# Designing a nanobody against an E. coli leucine-rich repeat protein

The target is a leucine-rich repeat protein from Escherichia coli: MLPTSQLRPSGTFYSNSAETSAGIKSEITPTQIEEARAIGRLYIKDCDIEYLPQLPNEITSVTIENCNNLTTLTGLPVNTQNLSVINCEKLQITDIPSTVKIYILN

The starting nanobody, numbered sequentially along its chain: QVQLVETGGGLVQAGGSLRLSCATSGFTSDFWVLGWYRQAPGKERELVASITFSGSINYADSVKGRFTISRDNAKNTISLEMNSLKPDDTAVYYCNIVDLDNNNEENWGQGTQVTVSS

Here is the predicted structure of the unmutated complex.
Amino acid sequence: MLPTSQLRPSGTFYSNSAETSAGIKSEITPTQIEEARAIGRLYIKDCDIEYLPQLPNEITSVTIENCNNLTTLTGLPVNTQNLSVINCEKLQITDIPSTVKIYILN
Amino acid sequence: QVQLVETGGGLVQAGGSLRLSCATSGFTSDFWVLGWYRQAPGKERELVASITFSGSINYADSVKGRFTISRDNAKNTISLEMNSLKPDDTAVYYCNIVDLDNNNEENWGQGTQVTVSS
């Protein structure tokens, strides 16, 4: 059992959203897709895409935040285990396999 | 094991202020949502304020302009500054953290009572 006091100093509260959320983005770039493939996690914030691009099956965790033109999750990677949707006004969350753990915050 | 401990509750007159704090320990994920919820007697628990790992903040309409959520990364704490308190704000206030990297697991504190007298 790992001690609870062993939180990595840089890990729990060190995400600096202000520095990572500059501007509204119009696409998910190939570099971002490759980074997501490599770590197994896709995180999208402040992007005005209307639909997901083709995404690698290595991605198992997807977090989508403040993407207010996204309407569907068609294209969600088939091996997704965790889906988190935060402040996505138009997004319809339908036809998602029951094996996906979904968290929604509006 | 994730632990959340709320402090700062108490009795205050309408128009007054309180500052709640939520101390976290045992949490290791980089992707999370921290929230303050409240539950008054006979009511469902409702979201009051949230802050994400990215710094995005959301407030319930009933508290906008009166409550401020903030975090202190050095102390692993998140605070709720509550101003212009009304009797309708009387509730048990809970903090919660959702682990977006671990099956969206939710962890809850024990709660702290806030009572606003008229």

All structures and binding effects here are computed rather than measured, so they may be mistaken.

## CDR2 and the neighboring loops

The first step, G26L/S54P/N102S, changes each CDR and gives a far poorer predicted binder. In the parent, G26 has no steady contact and N102 only grazes target N82, but S54 in CDR2 rests against target K45 and hydrogen-bonds to E65. Proline has no hydroxyl to make that bond, a plausible cause, though the variant has no reliable pose to inspect.

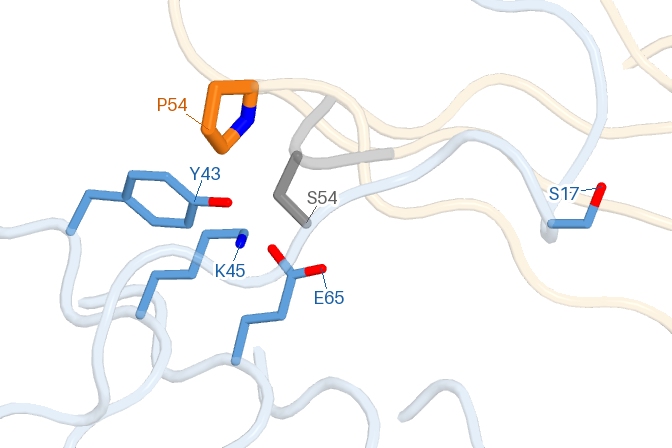
S54P near target Y43, K45 and E65, with the old side chain gray, the new one orange and the target's residues blue. Throughout, dashed lines are the polar contacts of just the one model drawn; the text counts only contacts that most of the models share.

With F53L/G55S/N102I, the modelled interaction again gets much weaker, and the pose is uncertain. The parent's F53 lies against target Y43 and T63, while G55, also in CDR2, just brushes S17. Leucine may fit less well than a flat ring, or the loop may need glycine's flexibility.

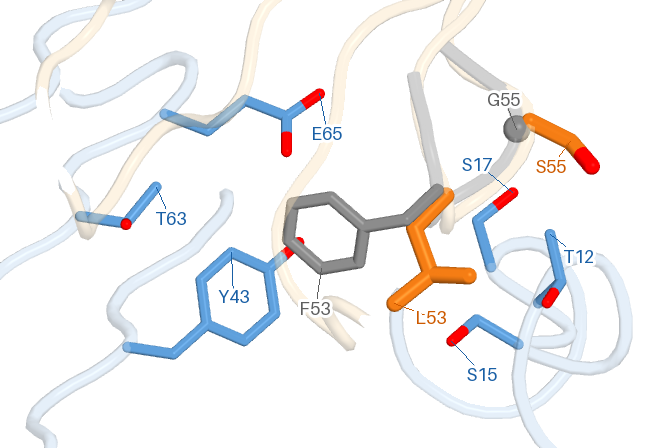
F53L and G55S near target S17, Y43 and T63, with the variant laid onto the parent's pose.

S54P/L100G also weakens predicted binding sharply, leaving no trustworthy pose. Besides removing the serine hydroxyl, it strips away the CDR3 leucine that lies against target S84 and Y103. Either loss could be responsible.

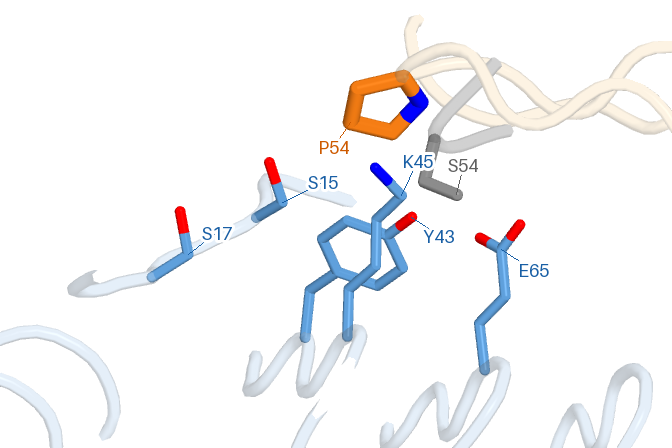
S54P beside target Y43, K45 and E65.

## CDR1 and the strands around R41

G26E, in CDR1, leaves the modelled interaction about the same. Neither glycine nor glutamate holds a steady contact. The pose shifts, and binder T24, W32 and L34 come away from target F13, suggesting that those contacts matter little. The starting design remains the parent.

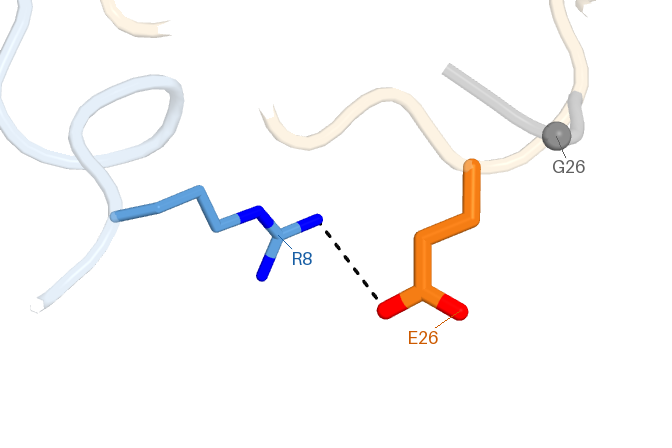
G26E near target R8, with the old binder laid onto the new pose.

Next comes F31L/S56T/N102R, a better predicted binder that becomes the parent. In CDR1, L31 keeps the phenylalanine's contacts with target R41 and Y43 and adds T63. In CDR2, T56 preserves the hydrogen bond to target E65, while R102 in CDR3 has no steady partner.

As the pose adjusts, binder N58 gains a hydrogen bond to target N87, and the L100 backbone trades its bond to target R41 for one to N82. Binder F53 leaves target T63, and the N103 backbone lets go of target N82. No single substitution can be given the credit.

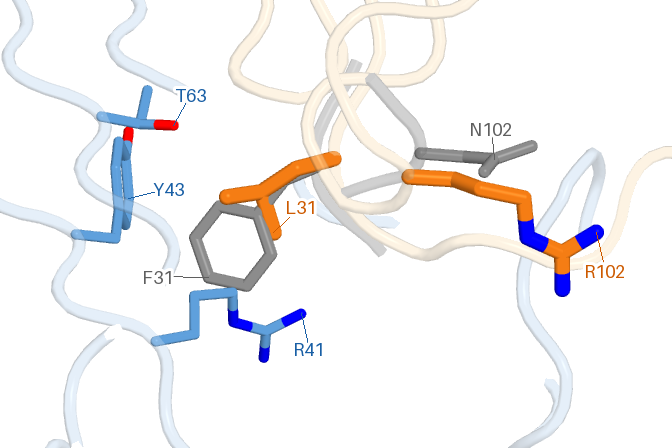
F31L and N102R, with target R41, Y43 and T63.

## The surface around Y103

L34V/G55M/L100W makes the modelled interaction far weaker, with no dependable pose. Neither L34 in CDR1 nor G55 steadily touches the target in this parent. L100 does, lying against target S84 and Y103 while its backbone bonds to S61 and N82. Tryptophan may be too bulky there, although the other substitutions could also disturb the loops.

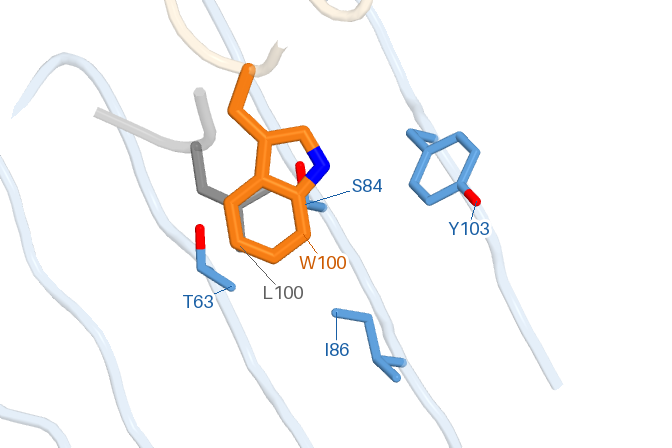
L100W among target T63, S84, I86 and Y103.

F27I/V98I yields a poorer predicted binder. In CDR1, F27 had only a glancing contact with target M1, and isoleucine has no steady one. In CDR3, I98 sits against target Y103 just as valine did. The pose moves, but the contacts do not explain the decline.

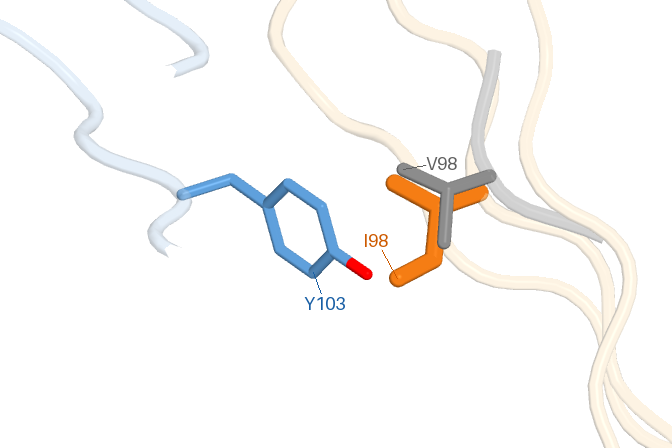
V98I next to target Y103.

After G55A/D101Y/N104Y, predicted binding is much weaker. Position 55 stays out of contact, but CDR3 gives up polar interactions. Y101 still leans on target R41, yet cannot form the aspartate's salt bridge. N104 had hydrogen-bonded to target S84 and the backbones of L83 and K101, and lain against Y103; tyrosine merely skims K101. In the shifted pose, binder L31 also loses target R41, and T52 loses target I86.

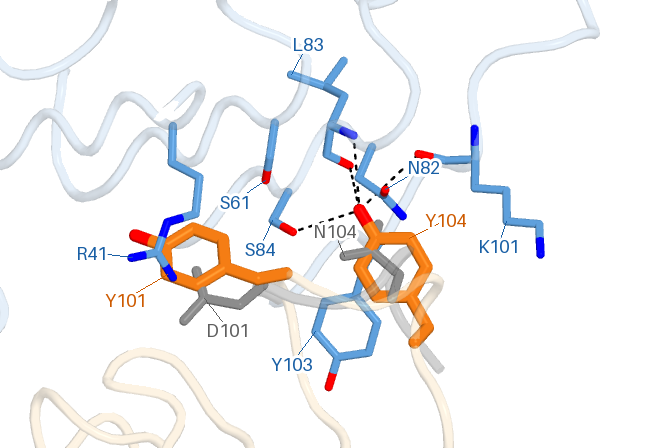
N104Y and D101Y, with target R41, N82, L83, S84, K101 and Y103.

## CDR2 against Y43 and E65

F53Y adds just a hydroxyl, and the result is a far poorer predicted binder. The tyrosine keeps its contact with target Y43 and gains hydrogen bonds to Y43 and E65. However, the pose changes and binder L31 loses its hold on target R41, Y43 and T63. The new bonds seem to come at the cost of more valuable packing next door.

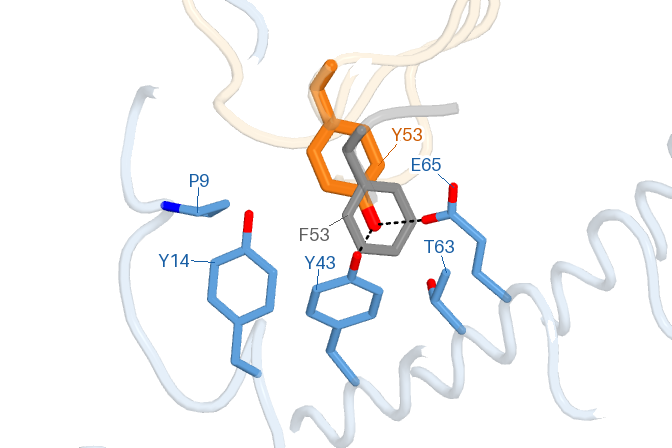
F53Y with target Y43, T63 and E65.

With S54Y, the modelled interaction weakens greatly and no convincing pose emerges. Serine fits against target K45 while bonding to E65. Tyrosine also has a hydroxyl, but carries it at the far end of a large ring. Together with the proline variants, this suggests that the site suits a small hydrogen-bond donor.

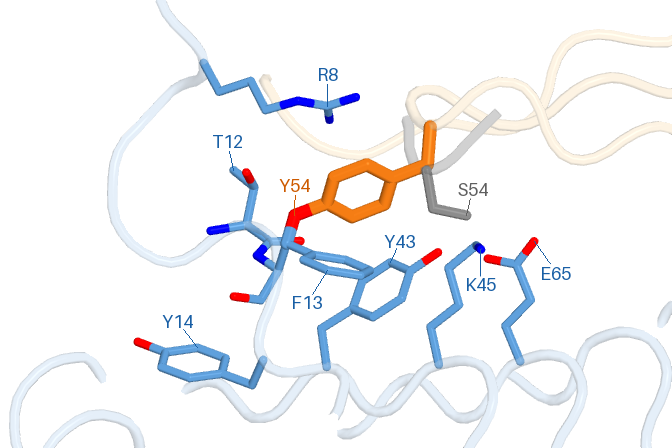
S54Y near target Y43, K45 and E65.

## CDR3 and its contacts with N82 and R41

N103L, in CDR3, makes the modelled interaction stronger and is carried forward. The asparagine rested only on target K101. Leucine reaches target N82, K101, I102 and Y103, and its backbone hydrogen-bonds to N82. A nonpolar side chain probably suits this patch because it can cover the aromatic ring and the lysine's hydrocarbon stem.

The loop's polar contacts rearrange too. Binder D101 gains hydrogen bonds to target S61 and, through its backbone, N82. Meanwhile L100 loses its backbone bond to target N82, and N104 its bonds to target L83 and S84, so those appear replaceable.

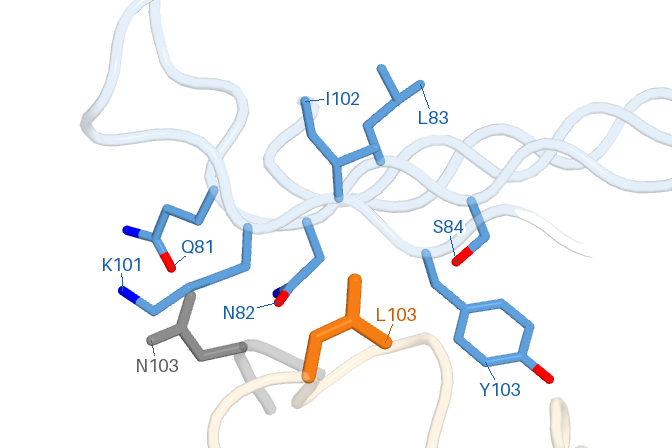
N103L with target N82, K101, I102 and Y103.

S29N/I97V/D101S produces a much poorer predicted binder. N29 in CDR1 gains only a faint touch on target R41, and shortening I97 in CDR3 removes a contact with target F13. S101 retains the backbone bond to target N82 but loses the salt bridge to R41 and the hydrogen bond to S61. The missing negative charge is a likely contributor.

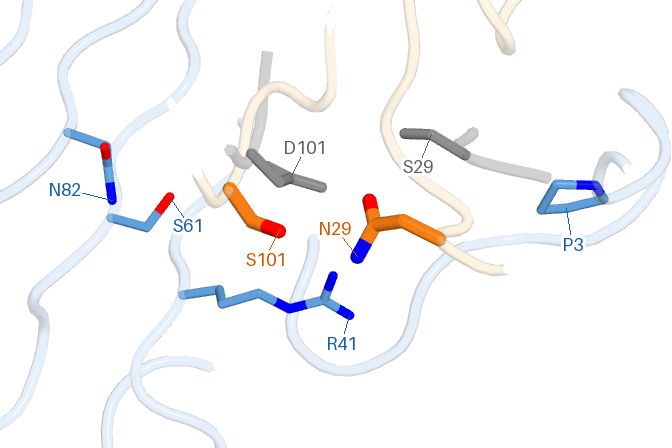
D101S and S29N, with target R41, S61 and N82.

The modelled interaction also gets far weaker with F53G/D101Y. Glycine leaves nothing to lay against target Y43. Y101 contacts target R41 and bonds to S61 through its backbone, but the salt bridge and the bond to N82 are gone. Binder L31 slips off target R41, and a new hydrogen bond from T56 to target N66 evidently does not compensate.

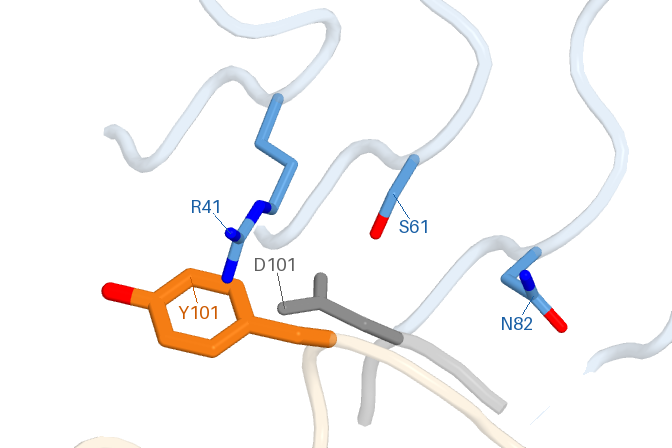
D101Y beside target R41, S61 and N82.

## Where CDR1 and CDR3 meet the target

F27W makes no real difference to predicted binding, and the parent is kept. In this parent, F27 rests on target F13, whereas tryptophan has no steady contact. As with G26E, losing touch with F13 appears to cost little.

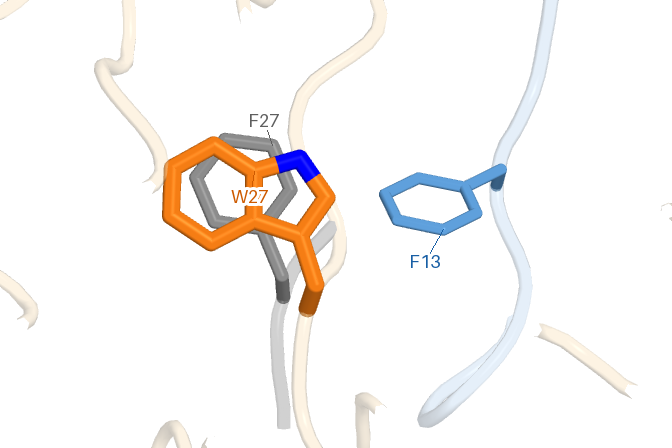
F27W near target F13.

For L31F/V33Y/L100V, the outcome is a far weaker modelled interaction. In CDR1, Y33 extends beyond valine's contact with target Y103 to reach S84 and I86, hydrogen-bonding to T63 and S84. But F31 keeps only target R41, losing Y43 and T63. V100 holds its backbone bond to target S61 without covering S84 or Y103, and binder V98 also leaves Y103. The large tyrosine may be displacing its neighbors, or valine may be too short at position 100.

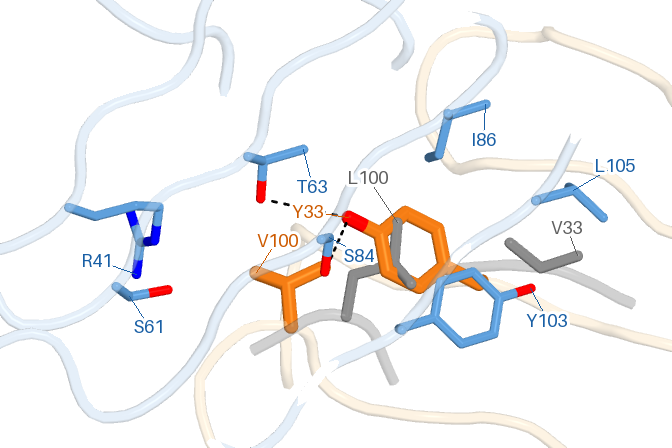
L100V and V33Y, with target S61, T63, S84, I86 and Y103.

L31P/T56S/L103V is likewise a much poorer predicted binder, and its placement is uncertain. Serine at 56 already bonded to target E65 in the starting design, so suspicion falls on the other substitutions. Proline constrains CDR1 where leucine met target R41 and Y43, and valine shortens the side chain that spanned target K101 to Y103.

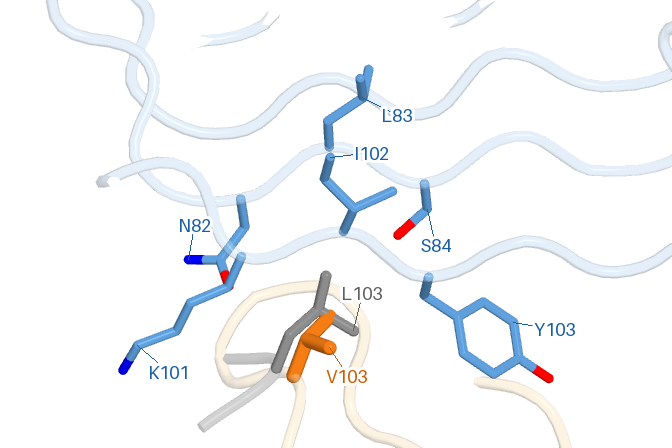
L103V with target N82, K101, I102 and Y103.

With L31F/L34R, the modelled interaction gets stronger, and this variant becomes the parent. The restored F31 lies against target R41 and Y43, giving up T63 and picking up P9 in a shifted pose. Flat rings often pack well against proline and arginine. R34 loses the leucine's contact with target F13 and finds no steady replacement. Because L31F also appeared in a much poorer predicted binder, its value may depend on its neighbors, and an indirect effect of R34 is possible.

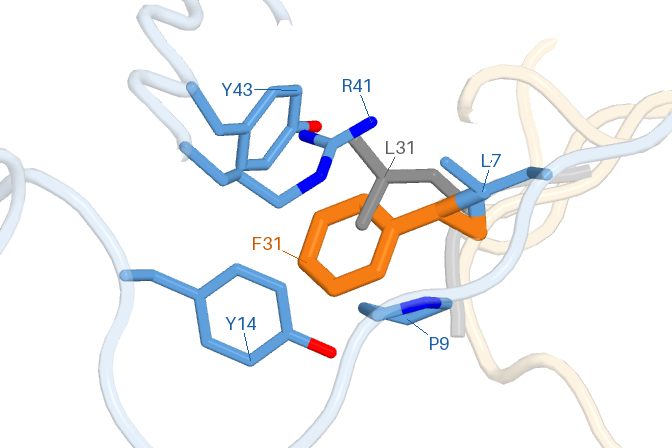
L31F with target P9, R41 and Y43, with the old binder laid onto the new pose.

D99Y, in CDR3, weakens the modelled interaction sharply. Neither side chain steadily touches the target, yet the pose shifts: binder T52 loses target I86, S54 loses target K45, and D101 loses its hydrogen bond to target S61. The aspartate may help shape the loop, though the contacts cannot confirm that.

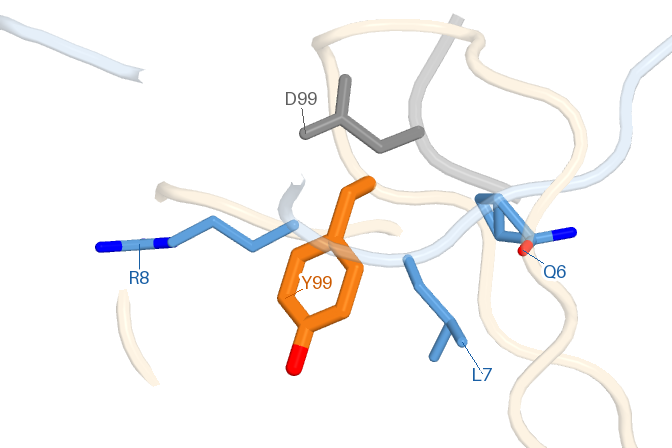
D99Y near target Q6, L7 and R8, with the old binder laid onto the new pose.

## The whole interface

The best design comes from the L31F/L34R step. It is a far better predicted binder than the start, with a confidently modelled interface. Since position 31 has returned to phenylalanine, its net substitutions are L34R/S56T/N102R/N103L.

Its sequence is: QVQLVETGGGLVQAGGSLRLSCATSGFTSDFWVRGWYRQAPGKERELVASITFSGTINYADSVKGRFTISRDNAKNTISLEMNSLKPDDTAVYYCNIVDLDRLNEENWGQGTQVTVSS

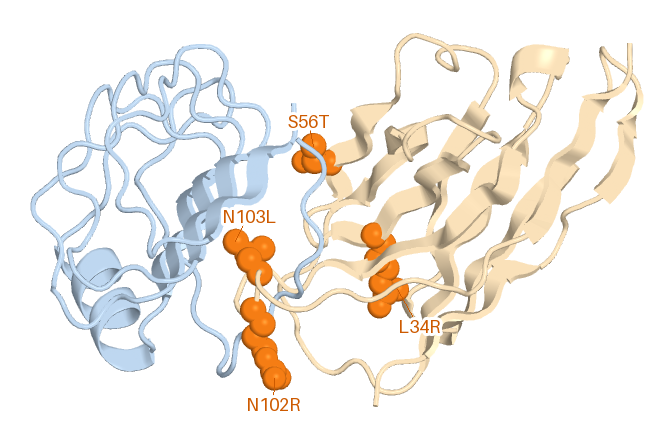
The final complex, with the target pale blue, the binder pale orange and the side chains that differ from the start as orange spheres.

The predictions favor a binder that combines nonpolar packing across the target's strands with well-placed polar groups. Binder V33, V98, L100 and L103 cover target Y103 with moderate-sized aliphatic side chains, and leucine at 103 is the one gain traced to a single substitution. Around target R41 and Y43, the predictions favor phenylalanine or leucine at binder position 31 and phenylalanine at 53.

On the polar side, they favor aspartate at binder position 101 to pair with target R41, although it was never replaced alone. Target E65 is well served by small hydroxyl side chains: serine at 54, and serine or threonine at 56. Binder T52 against target I86, and N58 bonding to target N87 and the N106 backbone, round out the interface.

Contacts with target F13 look dispensable. The predictions argue against tyrosine at binder positions 53, 54 and 99 and, less directly, against proline at 31 or 54 and any large change of size at 100. Above all, they discourage gaining hydrogen bonds at the expense of packing on target Y43 and Y103.